# A minibinder at the surface of adenosylmethionine decarboxylase

The starting design is an 84-residue minibinder that lays its first and third helices against strands and loops of adenosylmethionine decarboxylase from Chloroflexota. All structures and binding outcomes here are predicted, not measured.

Target sequence: MHLLIDGFGANRKTLESEDLIYELLDHYPSQIGMTKVEPPRVFKYIGSKPEDWGISGFVLIAESHISIHTFPERCYVNIDIFSCKDFDSEQAIKELKDRFEFTEIKSCLLNRGLEYSHMETADLKAV

Starting design: GDGSPAYKRMAQKYMLSTIGGAIDTTLEAQKRYAKAPKQVRSYVRNMKKYAKKMAKAAKKNKDKAFLDLMEDFLMEEHKLMRSQ

The predicted pose of the binder on its target:
Amino acid sequence: MHLLIDGFGANRKTLESEDLIYELLDHYPSQIGMTKVEPPRVFKYIGSKPEDWGISGFVLIAESHISIHTFPERCYVNIDIFSCKDFDSEQAIKELKDRFEFTEIKSCLLNRGLEYSHMETADLKAV
Amino acid sequence: GDGSPAYKRMAQKYMLSTIGGAIDTTLEAQKRYAKAPKQVRSYVRNMKKYAKKMAKAAKKNKDKAFLDLMEDFLMEEHKLMRSQ
């Protein structure tokens, strides 16, 4: 399963905080039944414009990974949950909405095989 | 337990497989439904390059190099999202 989340209107202070993003990646995998295999990595990036900064991070889990990109100046966050193990995607969306205080969410749930041969068929249907 | 070399290698393999599939799916969708600017095509080529380097690091059990390359991959992904 691959859950893609675009969250809008998020709490800016949460999106600016490396510590809060690290804590999320450190604790959230167990909440969806996943197991970390490395500590998370969280890092700030700074683009060419003052508004082009944010926090990125990821955590490697036994089932694949979780990644996050924040855009504090836009109150926007992108969250990807990649797992070969099923999880409650509706509950994940609710929990992340509450954590970031999203006012609008766009999400997509993809059921892609890890064997690649089935992905070409899924791509033709993914629209 | 968790953090064993076998678990780390298995998780790295799943991550690489998922990232590779996501890159290929994104490229096909953009060919079909999006204007295909040069920046997006270059981004996808660079992401495939990072995935190959990460696979080498995983094969050699270089866990720090694998994570450092994942960091670089996410920085390039962030640039694409900014250019939207």
């Amino acid at each position: 399963m691959h859950l893609l989340i675009d969250g809008f209107g998020a709490n800016r202070k949460t999106l600016e905080s490396e510590d809060l993003i690290y804590e999320l990646l450190d604790h959230y995998p167990s909440q969806i039944g996943m197991t970390k295999v490395e500590p998370p990595r969280v890092f700030k990036y700074i683009g060419s414009k003052p508004e082009d900064w944010g926090i990125s991070g990821f955590v490697l889990i036994a089932e694949s990974h979780i990644s996050i990109h924040t855009f504090p100046e836009r109150c926007y966050v992108n969250i990807d949950i990649f797992s070969c193990k099923d999880f409650d995607s509706e509950q994940a969306i609710k929990e992340l909405k509450d954590r970031f205080e999203f006012t609008e969410i766009k999400s997509c749930l993809l059921n892609r095989g890890l064997e690649y041969s089935h992905m070409e068929t899924a791509d033709l249907k993914a629209v | 337990g968790d953090g064993s070399p076998a678990y780390k290698r298995m998780a790295q393999k799943y991550m690489l497989s998922t990232i590779g599939g996501a890159i290929d799916t994104t490229l096909e969708a953009q060919k079909r439904y999006a204007k295909a600017p040069k920046q997006v095509r270059s981004y996808v080529r660079n992401m495939k390059k990072y995935a190959k380097k990460m696979a080498k690091a995983a094969k050699k059990n270089k866990d720090k190099a694998f994570l450092d390359l994942m960091e670089d991959f996410l920085m390039e992904e962030h640039k694409l999202m900014r250019s939207q």

Helix 1 sits by target Val37, Leu60 and Ser64, while helix 3 crosses target Phe43, Phe58, His69 and Phe71. Each step makes replacements in the template, the best design so far. Residues belong to the binder unless marked as the target's.

## Helix 3 and the interface margins

Problem 1. Leu74 rests on target Phe43, Phe58 and His69. His78 touches target Tyr45, His69 and Phe71 and hydrogen-bonds to target Ser56. What does L74N/H78M do?

Solution. The predicted effect is negative, so the template stays. No reliable pose emerges. Polar asparagine may suit the aromatic patch poorly, but the two replacements cannot be separated.

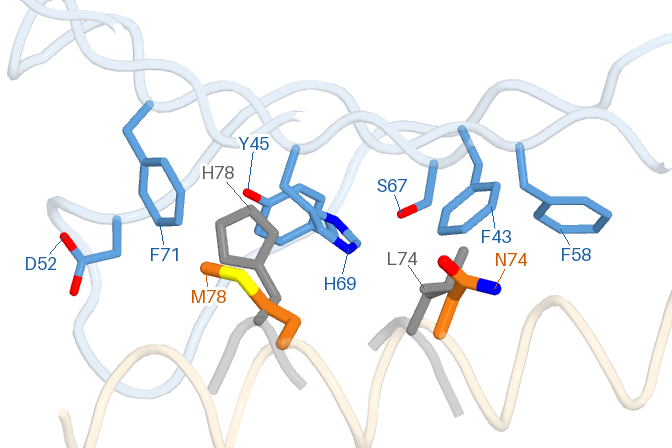
L74N/H78M near target Phe43, Tyr45, Phe58 and His69, with old side chains gray, new ones orange and target residues blue. In every panel, a dashed line is a polar contact in that particular model; the text goes by what most predictions agree on, which may be fewer bonds.

Problem 2. Gly21 makes a backbone hydrogen bond to target Arg112, and His78 bonds to target Ser56. How does G21W/H78F fare?

Solution. It comes out level and is not kept. Trp21 meets target His2, Leu110, Arg112 and Tyr116, while Phe78 adds target Trp53 and Gly54. Extra packing may offset the lost hydrogen bonds.

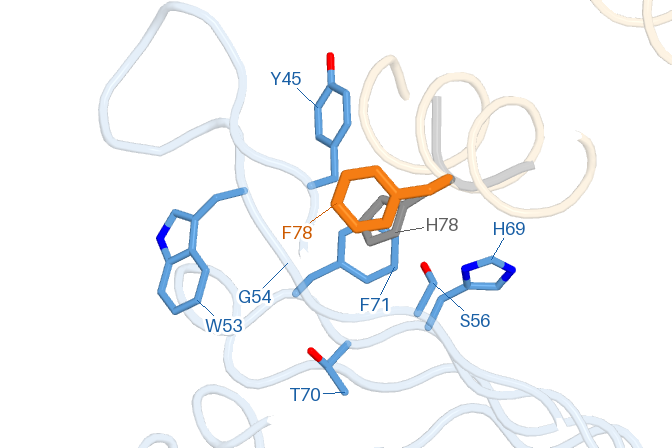
H78F among target Tyr45, Trp53, Ser56 and Phe71.

Problem 3. Tyr33, in helix 1, has no lasting target contact. Does Y33F matter?

Solution. Predicted binding is about unchanged, and the template stands. Phe33 touches target Asp6, probably an unrewarding partner for a nonpolar ring.

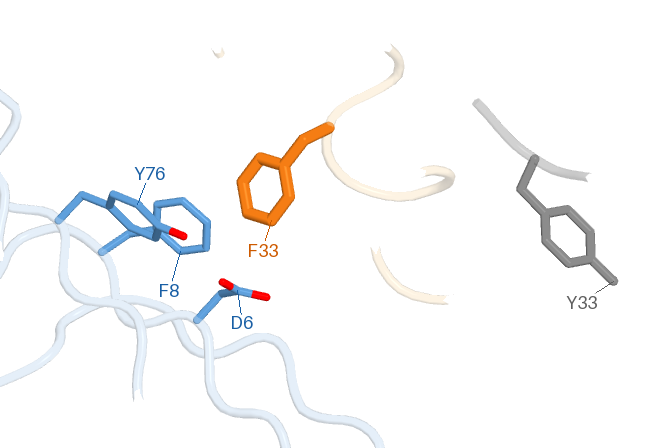
Y33F near target Asp6, Phe8 and Tyr76, with the old binder overlaid on the new pose.

Problem 4. His78 lies among the target's rings, bonded to its Ser56. What follows from H78V alone?

Solution. The predicted effect is neutral, so histidine stays. Valine cannot be placed reliably, but the tie suggests histidine is dispensable in this template.

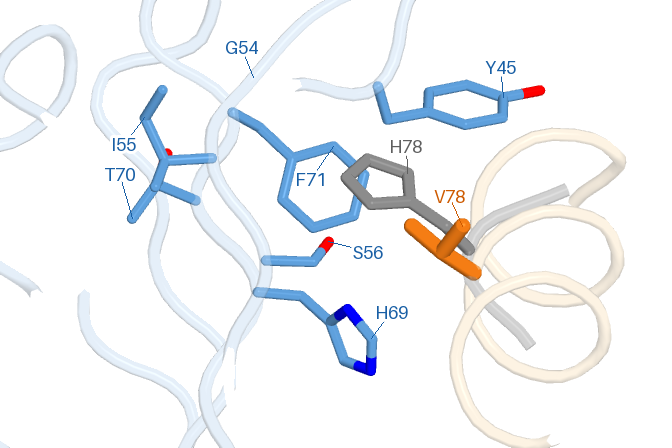
H78V beside target Tyr45, Ser56, His69 and Phe71.

Problem 5. Asp2, in a loop, grazes target Thr35, and Met81 lies on target His69, Phe71 and Asn78. What about D2Q/M81W?

Solution. The pair ties with the template and is dropped. Its pose is too uncertain to explain why.

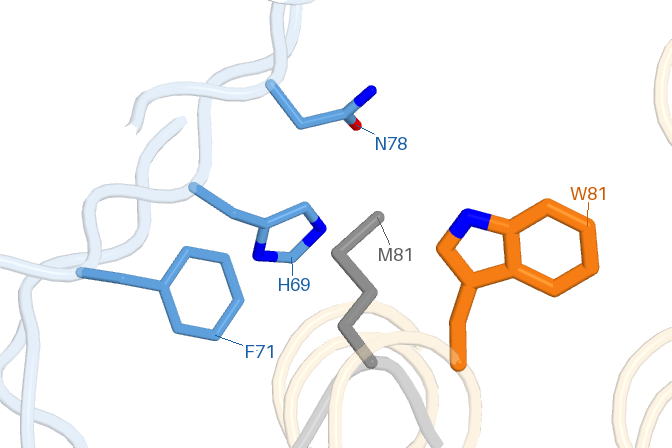
M81W by target His69, Phe71 and Asn78.

Problem 6. Tyr33 lacks a consistent partner, and Lys64, in helix 3, just reaches target Arg41. How does Y33W/K64R compare?

Solution. The prediction hardly moves, and neither replacement is kept. Both positions remain marginal to the interface, which probably accounts for the tie.

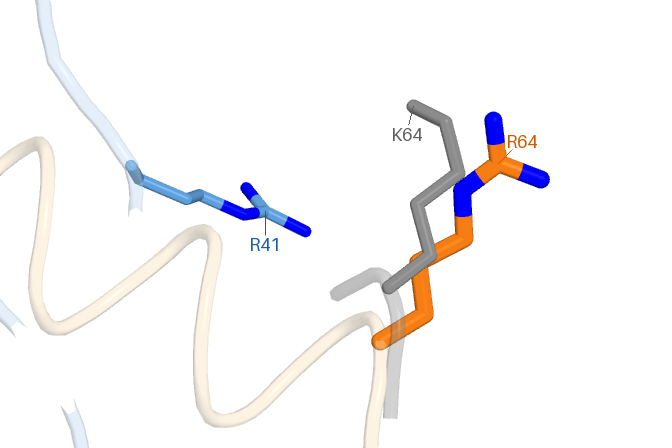
K64R near target Arg41.

Problem 7. Asp2 only brushes target Thr35. What happens when D2K reverses its charge?

Solution. D2K is predicted to boost binding greatly and enters the template. Lys2 finds no stable partner, but Ala22 gains contact with target Tyr116, Glu71 with target Arg41, and Arg82 with target Tyr45. A positive charge may suit this acidic target, though local contacts do not explain the gain.

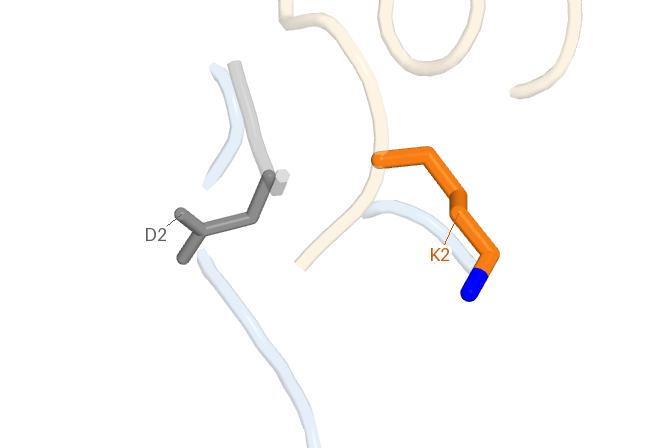
D2K, with the old binder overlaid on the new pose and no target residue close enough to draw.

Problem 8. Leu74 sits on target Phe43, Phe58 and His69, while His78 contacts target Tyr45, Gly54, Ser56, His69 and Phe71. What does L74F/H78Y bring?

Solution. It comes out far behind in the prediction and is discarded. Phe74 loses target Phe43 and reaches target His65 and Ser67. Tyr78 trades the bond to target Ser56 for bonds to the backbone of target Trp53, Gly54 and Thr70. Two contacts gained in step 7 vanish, so the bulkier pair may disturb the seating of the helices.

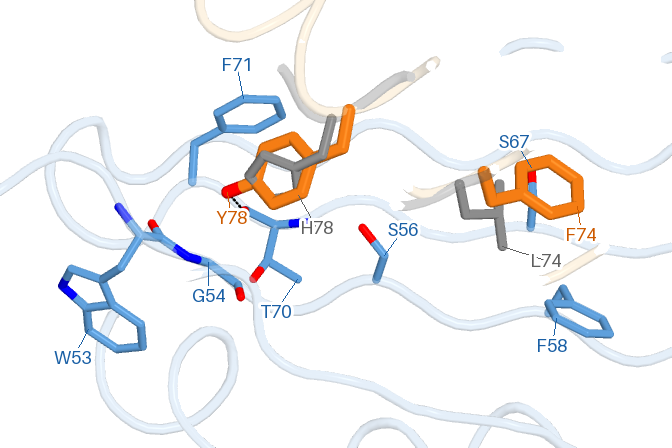
L74F/H78Y near target Trp53, Gly54, Phe58 and Ser67.

## Helices 1 and 2 and their neighbours

Problem 9. Tyr14 leans on target Ser64 and Cys84, and Asp63, in helix 3, lies near target Glu38. What is the effect of Y14A/D63K?

Solution. The predicted effect is positive, and both replacements carry forward. In a shifted pose, Ala14 meets target Leu60 and Ala62, and Lys63 forms a salt bridge with target Glu38 as Lys8 loses its own. Tyr7 and Met10 settle on target Val37. Turning repulsion into attraction plausibly helps, as may the smaller residue at 14, but neither is tested alone.

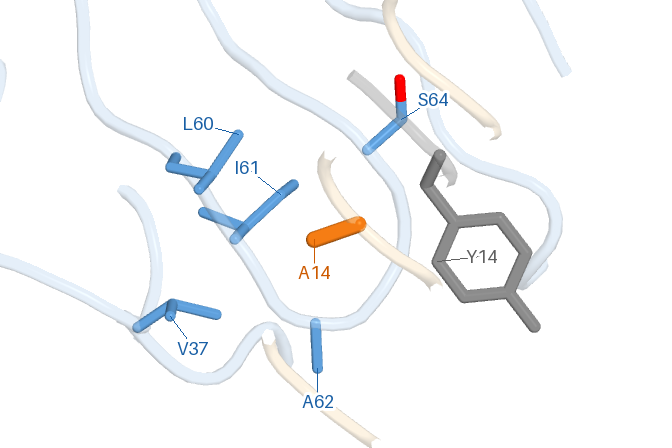
Y14A by target Leu60, Ala62 and Ser64, with the old binder overlaid on the new pose.

Problem 10. Neither Ile19 in helix 1 nor Lys48 in helix 2 holds a target contact. Does I19A/K48A change anything?

Solution. It comes out ahead in the prediction and becomes the template. Ala19 merely skims target Met119, and Ala48 target Val127. Elsewhere, Ser17 gains a hydrogen bond to target Ser64, Thr18 meets target Leu60, and Ile23 meets target Met119. The benefit may be indirect, with smaller side chains letting neighbours settle.

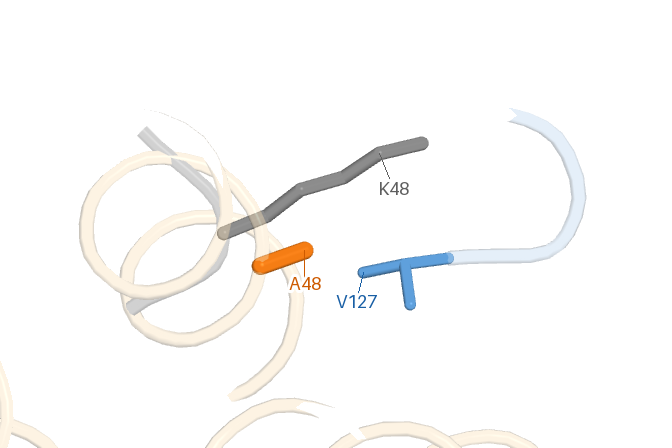
K48A near target Val127.

Problem 11. Lys52, in helix 2, touches target Val127, and Leu67, in helix 3, covers target Arg41, Phe58 and Leu60. How does K52M/L67M do?

Solution. Predicted binding stays about level, and the template holds. Met52 moves to target Thr121, Leu124 and Ala126, while Met67 adds target Glu38. Contacts along the target's C-terminal stretch seem to be exchanged without net benefit.

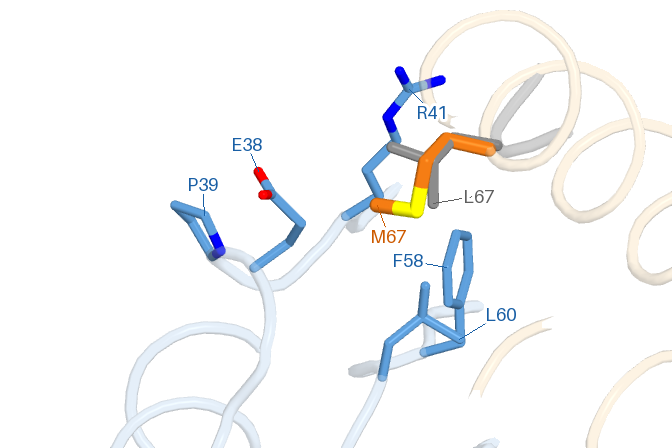
L67M among target Glu38, Arg41, Phe58 and Leu60.

Problem 12. Thr18 touches target Leu60 and hydrogen-bonds to target Ser64 and His65. Met75, in helix 3, spans target Phe43 and Tyr45. What does T18L/M75Q do?

Solution. The pair is predicted to diminish binding and is dropped. Leu18 still packs but has no hydroxyl for those bonds, Ser17 releases target Ser64, and Gln75 loses target Tyr45. Either replacement could be responsible.

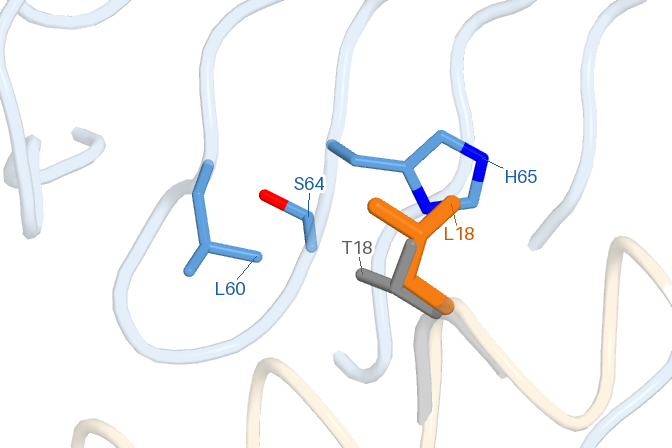
T18L beside target Leu60, Ser64 and His65.

Problem 13. Ile23 lies against target Met119 and Val127, and Met81 against target His69, Phe71, Tyr76 and Asn78. Where does I23L/M81S land?

Solution. The predicted effect is strongly negative, so the template remains. Leu23 holds no persistent contact, and Ser81 retains only target Phe71. Lost nonpolar packing at one or both sites is the likely cost.

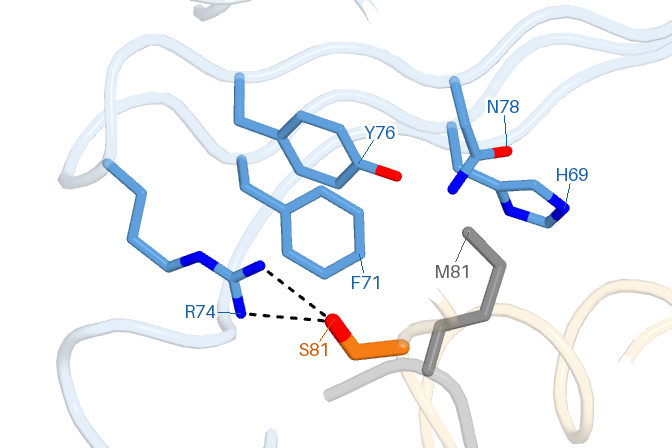
M81S near target His69, Phe71, Tyr76 and Asn78.

Problem 14. Ser17 hydrogen-bonds to target Ser64, and Ile23 touches target Met119 and Val127. What comes of S17L/I23T?

Solution. This variant falls far behind in the prediction and is set aside. Neither new residue keeps a partner, the pose shifts, and Tyr7 and Met10 leave target Val37. Removing a polar and a nonpolar anchor together probably unseats helix 1.

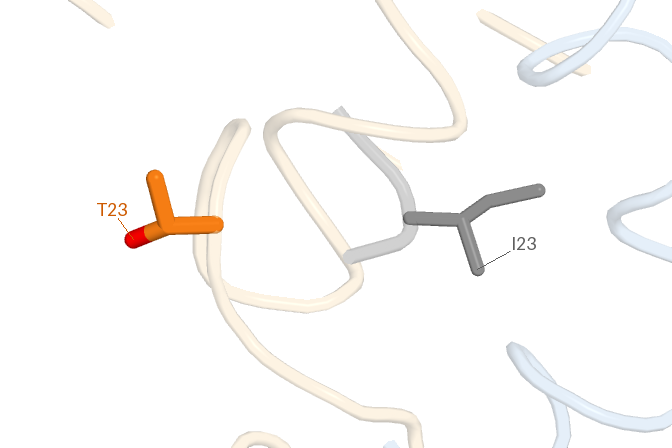
I23T, with the old binder overlaid on the new pose and no target residue within drawing range.

## The target's strands and flanking loops

Problem 15. Gly21 now grazes target Phe82, while His78 contacts target Tyr45, Gly54, Ser56 and Phe71. How does G21W/H78Y fare?

Solution. The predicted effect is neutral, and neither is adopted. Trp21 meets target His65 and Phe82 and hydrogen-bonds to target Asp80. Tyr78 repeats its backbone bonds from step 8, while Glu77 loses packing with target His69. The tie hints that Phe74 was the greater burden in step 8, although the templates and accompanying replacements differ.

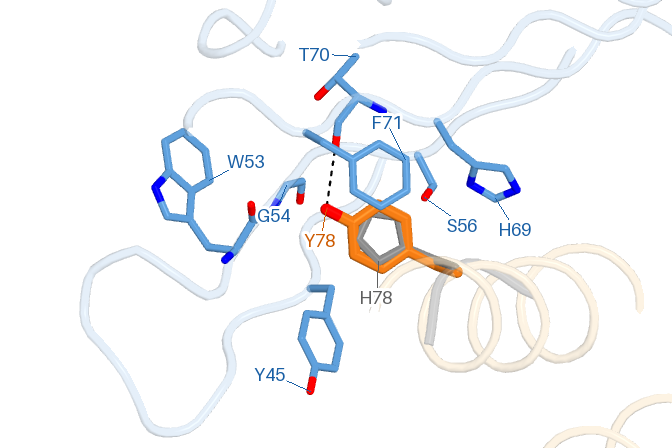
H78Y among target Tyr45, Trp53, Gly54 and Thr70.

Problem 16. Ala55, in helix 2, touches target Met119, and Lys79, in helix 3, touches target Tyr45. What about A55W/K79M?

Solution. It draws level in the prediction and is not retained. Trp55 adds target Leu124, and Met79 stays on target Tyr45, suggesting that both positions are tolerant.

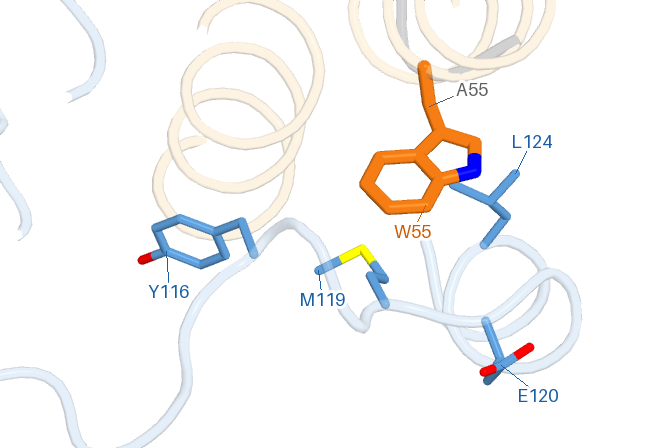
A55W near target Tyr116, Met119 and Leu124.

Problem 17. Ser17 bonds to target Ser64, and Asp68, in helix 3, forms a salt bridge with target Arg41. What does S17N/D68E do?

Solution. Predicted binding is much the same, so the template stays. Asn17 bonds to the backbone of target Glu63, Leu114 and Tyr116, but Glu68 scarcely reaches target Arg41, and Thr18 loses a bond to target Ser64. Gains and losses may cancel.

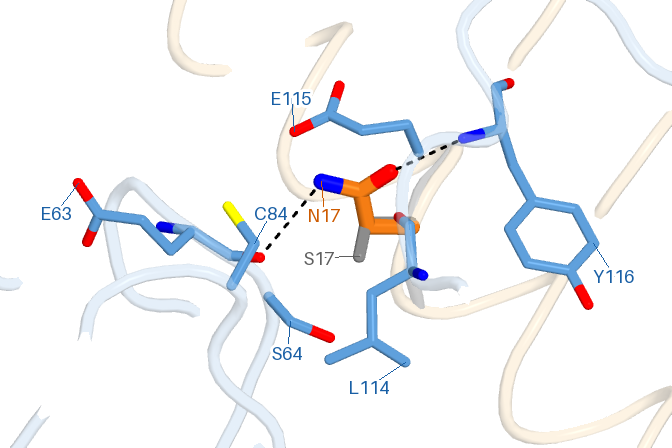
S17N by target Glu63, Ser64, Leu114 and Tyr116.

## The whole interface

The best design is the template from step 10, which carries D2K/Y14A/I19A/K48A/D63K and comes out far ahead of the start in the prediction.

Final design: GKGSPAYKRMAQKAMLSTAGGAIDTTLEAQKRYAKAPKQVRSYVRNMAKYAKKMAKAAKKNKKKAFLDLMEDFLMEEHKLMRSQ

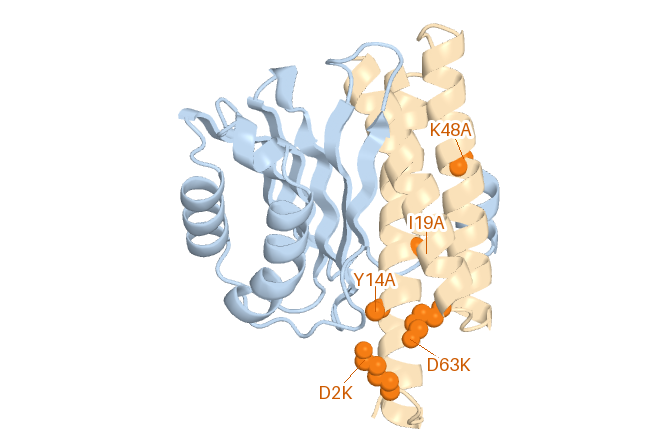
The final complex, with the target pale blue, the binder pale orange and side chains that differ from the start as orange spheres.

On helix 3, the predictions favor a nonpolar stripe of Leu67, Met70, Leu74, Met75 and Met81 over the target's aromatic strands, bordered by salt bridges from Lys63 to target Glu38 and from Asp68 and Glu71 to target Arg41. On helix 1, they favor small hydrogen-bonding residues at 17 and 18 beside target Ser64, and isoleucine at 23 against target Met119 and Val127.

Lysine at 2 is the only replacement with a predicted benefit on its own, while alanines at 14, 19 and 48 are favored within pairs. Added aromatic bulk at 21, 55 or 78 brings no evident predicted gain. Judging from paired replacements, the changes to avoid are asparagine or phenylalanine at 74, glutamine at 75, serine at 81, leucine at 17 or 18, and leucine or threonine at 23.